The patch of target that this binder covers is a greasy helix face lying beside a strand. The helix offers a tryptophan, a leucine and a methionine, with two acids close by. The strand and its neighbouring loops are rich in lysine and arginine. A good partner therefore needs oily side chains for the middle and well-placed charges for the rim.

The target is subunit F of a V-type ATP synthase from a Methanomicrobiales archaeon, possibly a single domain of it. The binder is a nanobody. Structures and outcomes alike are computed, with binding effects predicted from modelled interfaces and nothing measured.

Target sequence: MKMAVLGDEDLVWGMMLAGIRKARITKGPDDTREALNEWLRSPEIGVILLAGYAADQVRPFLSTVRKSRRLYPLIIEIRDESRRESNQSDPVGSERMGGTHGEGSHG

Starting nanobody: QVQLVESGGGLVQAGDSLRLSCAASGRTFEDWSMGWFRQAPGKERERVASIRWDGTHTDYADSVKGRFTISRDNAKRTLYLQMNTLKPEDTAVYYCAALVKTAPGYWGQGTQVTVSS

Here is the predicted structure of the unmutated complex.
Amino acid sequence: MKMAVLGDEDLVWGMMLAGIRKARITKGPDDTREALNEWLRSPEIGVILLAGYAADQVRPFLSTVRKSRRLYPLIIEIRDESRRESNQSDPVGSERMGGTHGEGSHG
Amino acid sequence: QVQLVESGGGLVQAGDSLRLSCAASGRTFEDWSMGWFRQAPGKERERVASIRWDGTHTDYADSVKGRFTISRDNAKRTLYLQMNTLKPEDTAVYYCAALVKTAPGYWGQGTQVTVSS
Repeated sequence: MKMAVLGDEDLVWGMMLAGIRKARITKGPDDTREALNEWLRSPEIGVILLAGYAADQVRPFLSTVRKSRRLYPLIIEIRDESRRESNQSDPVGSERMGGTHGEGSHG
Repeated sequence: QVQLVESGGGLVQAGDSLRLSCAASGRTFEDWSMGWFRQAPGKERERVASIRWDGTHTDYADSVKGRFTISRDNAKRTLYLQMNTLKPEDTAVYYCAALVKTAPGYWGQGTQVTVSS
């Protein structure tokens, strides 16, 4: 079983440094759904690491996948848990929709 | 199939400049995100700089910011790293890397940069 990673530059390049071969920087919600659909059909992939902000952009899709009774792949959302106070890091991917979140980051 | 070939490394003096090139073979170079990484003796490989497929988003490690510039020439299928004001601590093997949409990420073979004091 192999791992795949999908998200922003920091997460994806970081996981490629750690040896993950299936690595993709998402261009947005449609691209995220496309990559997830592709990897869900790949029997060799057991774990997908997904950046938290990208997961948030496709929440209804993820809900459908998690209800489908699949054993694999496991989709793990990666969030920056080093924050205890509001984080002022810039959003990845340059998407802005009122209300900025400070918790988007890689693990 | 994708192949990445680095060139332009060598031995230089502190304060010198050097330009690394990474020639890419394969389709759809314009769709790739790319980066330069380096590994010094006894150290883990680290990201030096990265650039998105369209050239509009670049990132640099703090240690090289203001001295190094990443750029790409899609017509020549080449990624560049201009390294100015080189320091002994920049000594490392430099690797080109690419993220291709539907394929595994790729690493080049690396090129040695040595900066003597």

Residues are numbered sequentially along each chain, not by an antibody scheme. "The parent" is the best design so far. At the outset, its L99 in CDR3 packs against the target's V12, W13, M16, A23 and I25, while framework R47 pairs with the target's D10.

## M34L and P104D

Problem: In CDR1, M34 only grazes the target's W13. In CDR3, P104 rests on the target's R21. Would replacing the parent with the M34L, P104D variant improve our hit?

Solution: Yes, a predicted improvement, and both swaps carry forward. L34 still only grazes W13. D104 touches R21 and K22 and forms a salt bridge with K22. The likely reason is charge: an acid suits this basic edge better than proline does.

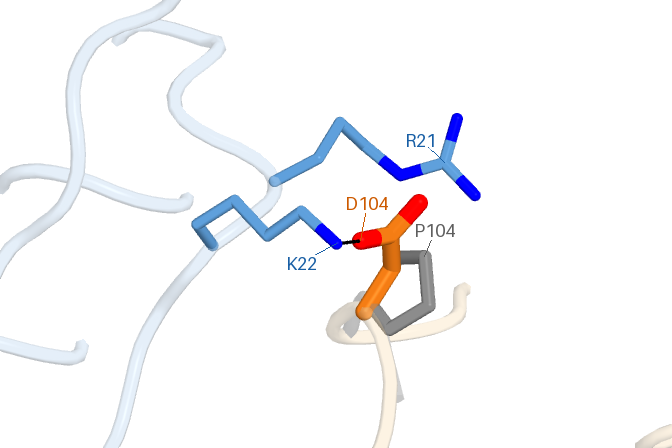
Close-up of P104D, with the old side chain in gray, the new one in orange and the target's R21 and K22 in blue. These views use one predicted model apiece and draw its polar contacts as dashes; the text counts only contacts that most of the models share.

## S33F, K101L and Y106H

Problem: S33 in CDR1 brushes the target's W13 and I25. K101 in CDR3 packs on R24 and forms salt bridges with the target's D31 and E34. Y106 lightly meets M16 and R21. Can you tell me whether S33F, K101L and Y106H together improve or worsen binding?

Solution: They worsen it, by a wide predicted margin, so the parent stays. F33 packs on E9 and I25, but L101 keeps only a contact with D31, and H106 only grazes M16. R47 also loses its hold on D10 and W13. Part of the reason may be that leucine has no charge to offer the target's acids.

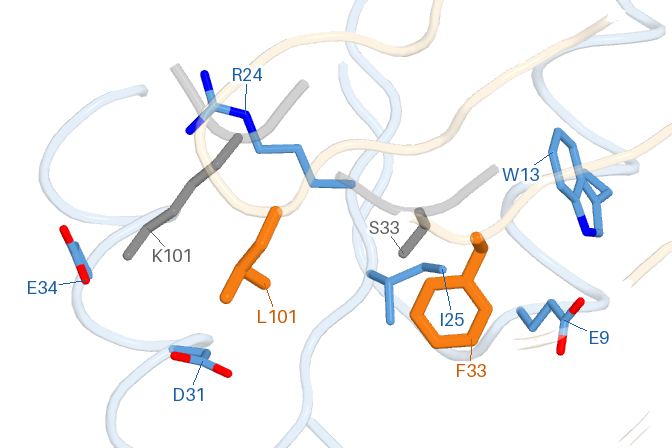
Close-up of K101L and S33F, with the target's E9, W13, R24, I25, D31 and E34.

## A98F and L99F

Problem: Both residues sit in CDR3. A98 lightly touches the target's W13 and M16, and L99 fills the oily patch from V12 to I25. Would A98F plus L99F tighten or loosen the grip on the target?

Solution: Loosen it, and greatly, by prediction; the parent is unchanged. The model finds no reliable placement for this variant, so there are no new contacts to read. Two bulky rings may simply be too large here, though the pair cannot be separated.

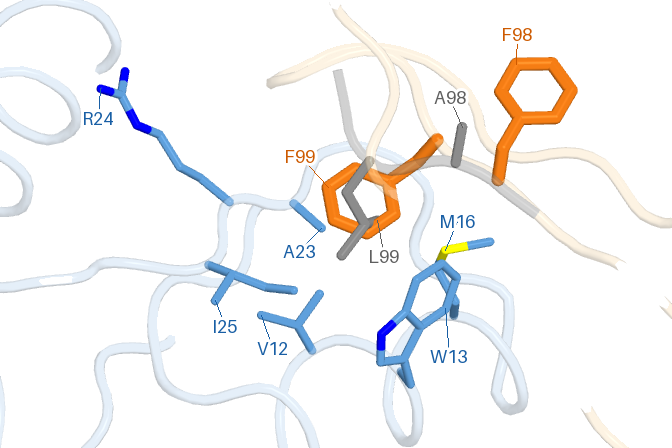
Close-up of L99F and A98F, with the target's V12, W13, M16, A23, R24 and I25.

## G105I and Y106W

Problem: Near the end of CDR3, G105 makes backbone hydrogen bonds to the target's R21, and Y106 grazes M16 and R21. Does the G105I, Y106W variant reduce binding to the target?

Solution: Yes, the predicted drop is large, and the parent stays. Again the modelled interface is too uncertain to interpret. Isoleucine is far bulkier than glycine, which may disturb the contact with R21, but the larger ring at 106 could also contribute.

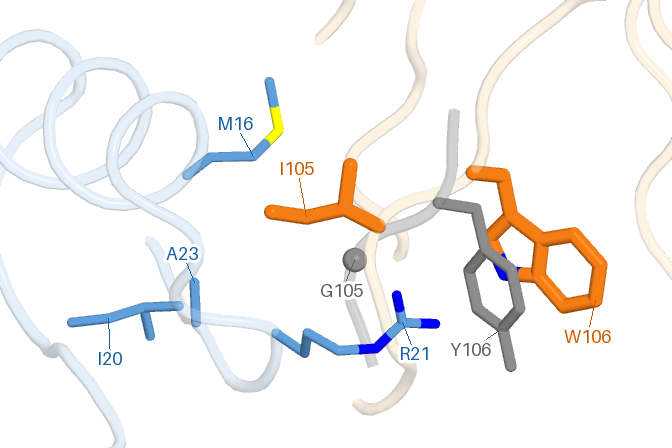
Close-up of G105I and Y106W, with the target's M16, I20, R21 and A23.

## S33D, W53Y and T102S

Problem: S33 grazes the target's W13 and I25. W53 in CDR2 packs on I25 and K27. T102 in CDR3 lightly touches E38. Would this triple variant, S33D with W53Y and T102S, be a better hit than the parent?

Solution: Yes, an improvement is predicted, and all three swaps carry forward. D33 packs on I25, Y53 keeps K27 but gives up I25, and S102 hydrogen-bonds to E38. Elsewhere, H57 gains a hydrogen bond to E9. An acid at 33 plausibly suits the basic ground around K27, but no swap is isolated.

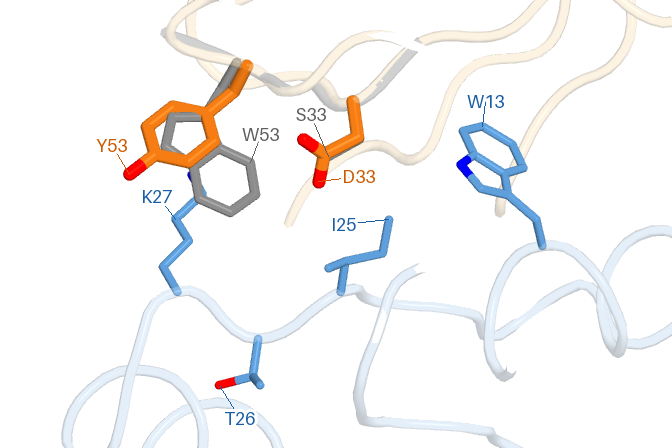
Close-up of W53Y and S33D, with the target's W13, I25, T26 and K27.

## D31N, G105T and Y106F

Problem: The binder's D31, in CDR1, makes a backbone hydrogen bond to the target's K27. G105 bonds to R21 through its backbone, and Y106 grazes M16 and R21. Do D31N, G105T and Y106F improve or worsen binding?

Solution: They worsen it, according to the prediction, and the parent stays. N31 loses its steady contact, and F106 only grazes M16. T105 keeps a backbone bond to R21 and packs on M16, R21 and A23, yet L99 gives up M16 and A23. Threonine's extra bulk may be crowding out leucine.

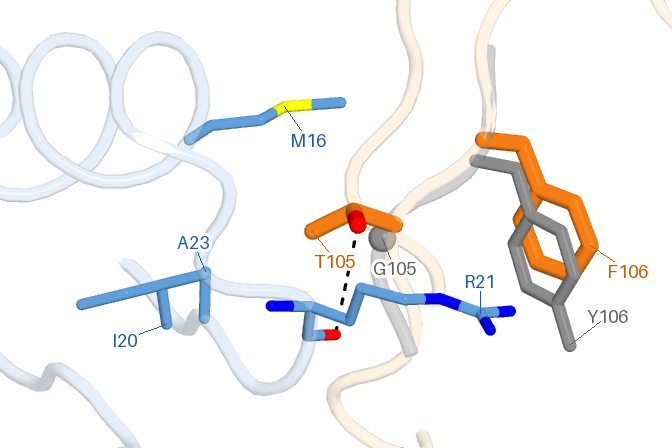
Close-up of G105T and Y106F, with the target's M16, I20, R21 and A23.

## R52L, L99I and A103S

Problem: R52 in CDR2 packs on the target's E9 and I25. L99 covers the oily patch, and A103, also in CDR3, has no steady contact. Would R52L, L99I and A103S tighten or loosen the grip?

Solution: Neither, likely: the predicted strength is about the same, and the parent stays. L52 keeps both of arginine's contacts, and I99 loses only V12. S103 gains hydrogen bonds with A23 and R24, while K101 loses its salt bridge with E34. Gains and losses may roughly cancel.

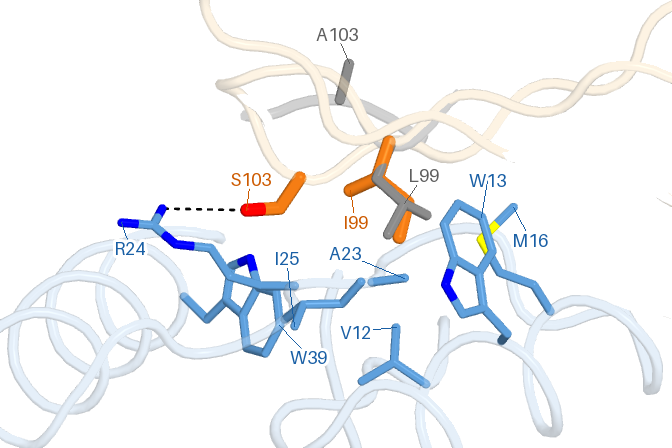
Close-up of L99I and A103S, the old binder laid onto the new pose, with the target's V12, W13, M16, A23, R24, I25 and W39.

## L34M and R52L

Problem: L34 grazes the target's W13, and R52 packs on E9 and I25. Does the L34M, R52L variant reduce binding?

Solution: No, predicted binding holds at about the same level, and the parent stays. M34 grazes W13 just as leucine did. L52 keeps E9 but not I25. R47 gains a salt bridge with E9, while H57 loses its hydrogen bond there. Both swaps put one oily residue or an uncharged one where little seems to depend on the original.

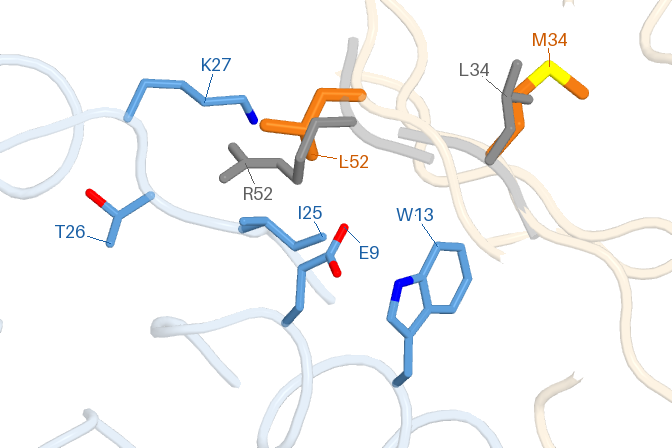
Close-up of R52L and L34M, with the target's E9, W13, I25, T26 and K27.

## L99Y and S102N

Problem: L99 packs on the target's V12, W13, M16, A23 and I25, and S102 hydrogen-bonds to E38. Would the L99Y, S102N variant be an improvement on the parent?

Solution: No, a severe setback is predicted, and the parent stays. Y99 still packs on much of the patch and hydrogen-bonds to the backbone of M16 and I20, but it loses I25. N102 turns from E38 to R24. A97 also loses W13. A larger, more polar side chain may suit this greasy spot poorly.

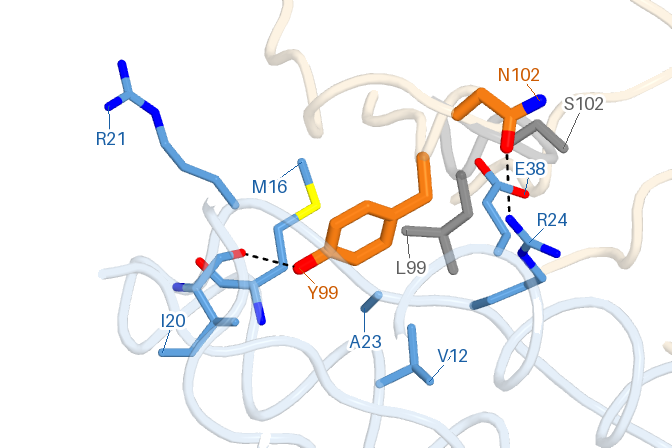
Close-up of L99Y and S102N, with the target's V12, M16, I20, R21, A23, R24 and E38.

## D33R, L34T and G35R

Problem: All three residues are in CDR1. D33 packs on the target's I25, while L34 and G35 graze W13. Can you tell me whether D33R, L34T and G35R improve or worsen binding?

Solution: They worsen it sharply in the prediction, and the parent stays. R33 pairs with E9 but sits near K27, a like charge. R35 pairs with D10 and packs on W13, while T34 only grazes W13. The whole binder shifts, and R47 loses both D10 and W13. The new salt bridges probably do not repay that disruption.

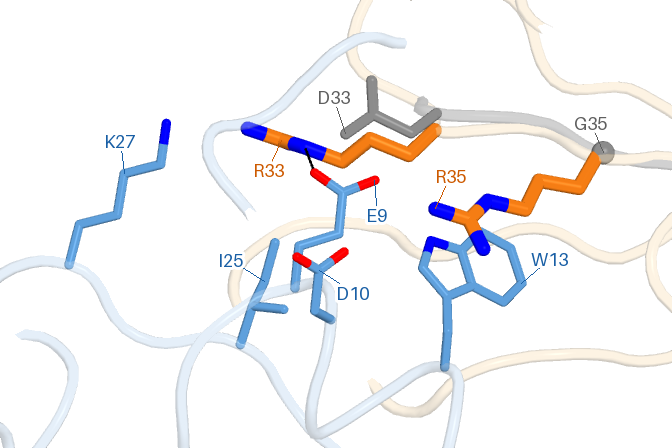
Close-up of D33R and G35R, the old binder laid onto the new pose, with the target's E9, D10, W13, I25 and K27.

## Y53R, S102D and Y106T

Problem: Y53 packs on the target's K27, S102 hydrogen-bonds to E38, and Y106 grazes M16 and R21. Would Y53R, S102D and Y106T tighten or loosen the grip?

Solution: Neither, likely; the prediction is level and the parent stays. R53 remains on K27 despite the like charge and pairs with the target's D31. D102 now faces E38, acid near acid, and T106 only grazes M16. Favourable and unfavourable charge contacts may offset each other.

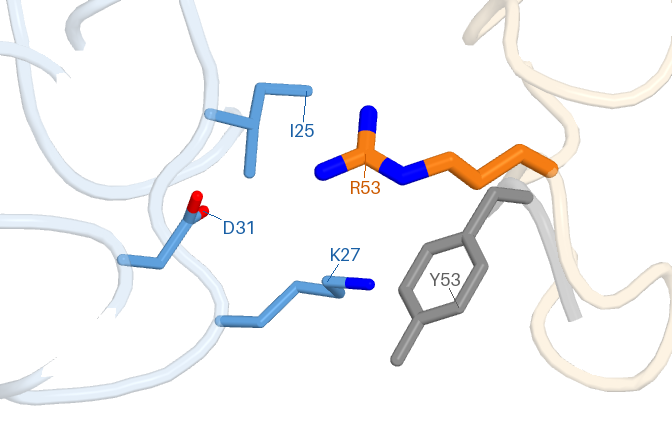
Close-up of Y53R, with the target's I25, K27 and D31.

## D33L, S50I and G105E

Problem: D33 packs on the target's I25, S50 in CDR2 packs on W13, and G105 holds R21 through its backbone. Does combining D33L, S50I and G105E reduce binding?

Solution: Yes, and heavily, by prediction; the parent stays. No trustworthy interface emerges, so the contacts cannot say which swap matters most. Replacing small residues at 50 and 105 with bulky ones is one plausible cause.

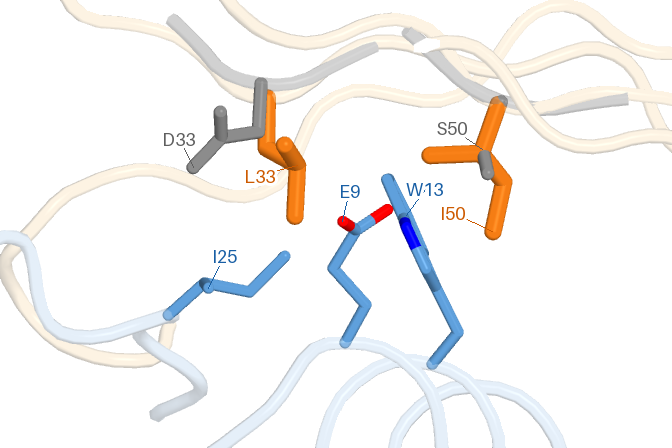
Close-up of D33L and S50I, the variant laid onto the earlier design's pose, with the target's E9, W13 and I25.

## L34P, R52Y and L99F

Problem: L34 grazes the target's W13, R52 packs on E9 and I25, and L99 covers the oily patch. Would the L34P, R52Y, L99F variant serve us better than the parent?

Solution: No, it is predicted to be a major setback, and the parent stays. Yet F99 keeps every one of leucine's contacts, Y52 adds K27, and P34 still grazes W13. G105 loses one hydrogen bond to R21. These contacts do not explain so large a fall.

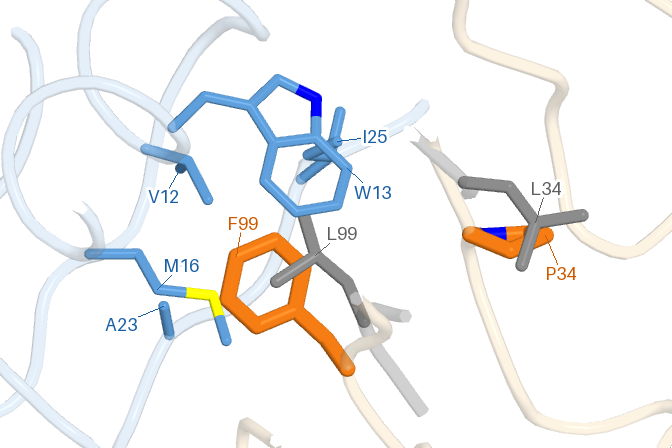
Close-up of L99F and L34P, with the target's V12, W13, M16, A23 and I25.

## L99I, V100T and A103S

Problem: All three residues are in CDR3. L99 covers the oily patch, while V100 and A103 have no steady contact. Do L99I, V100T and A103S improve or worsen binding?

Solution: They improve it, the prediction says, and all three carry forward. I99 keeps W13, M16, A23 and I25. T100 still touches nothing steadily. S103 gains hydrogen bonds with A23 and R24, and R47 adds a salt bridge with E9. S103's new bonds may help, but L99I and A103S came out level alongside R52L, so the credit stays shared.

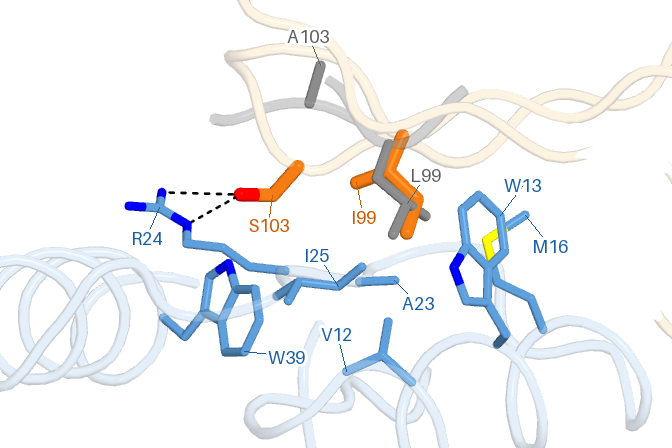
Close-up of L99I and A103S, with the target's V12, W13, M16, A23, R24, I25 and W39.

## D31E, Y53F and I99Y

Problem: The binder's D31 now has no steady contact. Y53 packs on the target's K27, and I99 packs on W13, M16, A23 and I25. Would D31E, Y53F and I99Y tighten or loosen the grip?

Solution: Loosen it, in the model's estimate, and the parent stays. E31 grazes K27, and F53 keeps K27. Y99 gains V12 and a hydrogen bond to the backbone of I20 but loses I25, and R47 loses its salt bridge with E9. Tyrosine's polar group may again be a poor match for the oily patch.

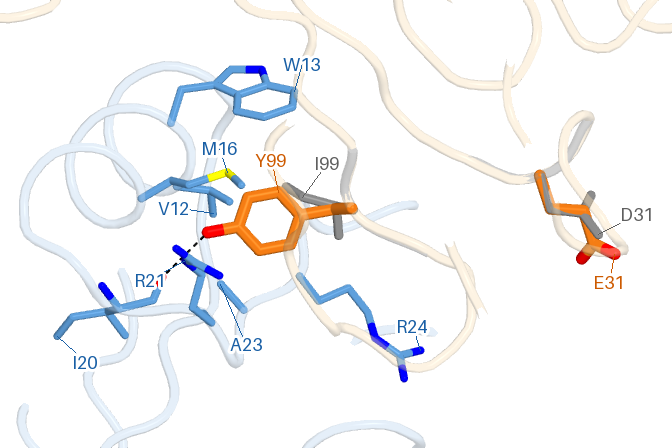
Close-up of I99Y and D31E, with the target's V12, W13, M16, I20, R21, A23 and R24.

## L34Y, I99L and S103T

Problem: L34 grazes the target's W13, I99 packs on the oily patch, and S103 hydrogen-bonds with A23 and R24. Does the L34Y, I99L, S103T variant reduce binding?

Solution: Yes, the predicted loss is large, and the parent stays. Y34 still only grazes W13, and L99 regains V12. T103, however, has no steady contact, so both of serine's hydrogen bonds go. That loss may contribute, though the bulkier tyrosine cannot be ruled out.

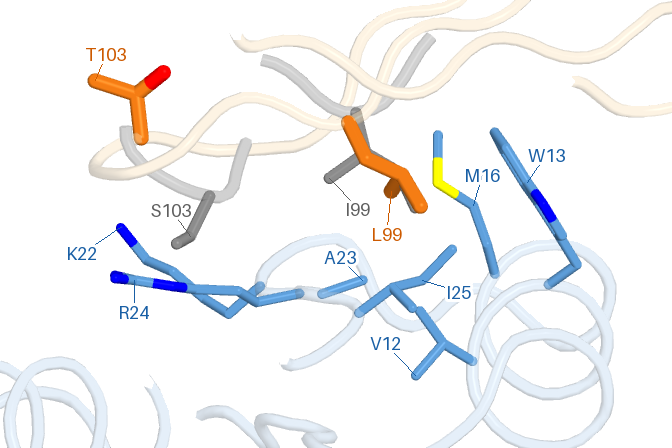
Close-up of I99L and S103T, with the target's V12, W13, M16, K22, A23, R24 and I25.

## What this target wants

The best design overall is the parent carrying S33D, M34L, W53Y, L99I, V100T, T102S, A103S and P104D. It is predicted to be far better than the start.

Final nanobody: QVQLVESGGGLVQAGDSLRLSCAASGRTFEDWDLGWFRQAPGKERERVASIRYDGTHTDYADSVKGRFTISRDNAKRTLYLQMNTLKPEDTAVYYCAAITKSSDGYWGQGTQVTVSS

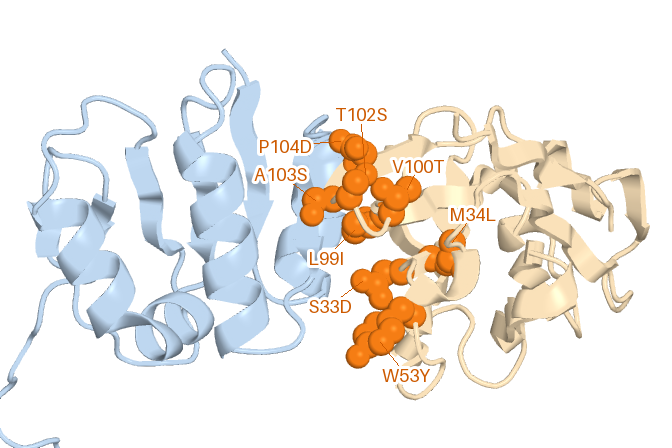
The whole final complex, target in pale blue and binder in pale orange, with the side chains that differ from the start as orange spheres.

The predictions favor a branched, oily side chain at 99, set against the target's W13, M16, A23 and I25. Leucine and isoleucine both appear in strong designs, while every variant with phenylalanine or tyrosine there loses, always alongside other swaps. Framework F37 and W107 add further oily contact with the helix.

Around that core, charge should be complementary. R47 faces the target's E9 and D10, and D104 pairs with K22. Aspartate at 33 appears in the best design, and the variants putting arginine or leucine there fall far behind, though never as lone swaps. Position 52 looks more tolerant: leucine for arginine twice leaves the prediction level.

Small residues seem to matter at the edge of CDR3. Glycine at 105 bonds to R21 through its backbone, and all three variants replacing it lose. Serine at 103 can reach A23 and R24. At 34, leucine and methionine both look acceptable, while threonine, proline and tyrosine appear only in variants that fall far behind.

What the predictions disfavor, then, is aromatic bulk at 99, any side chain at 105, and new charges that disturb R47's place. Because the swaps came in groups, each of these lessons is a lead to test singly.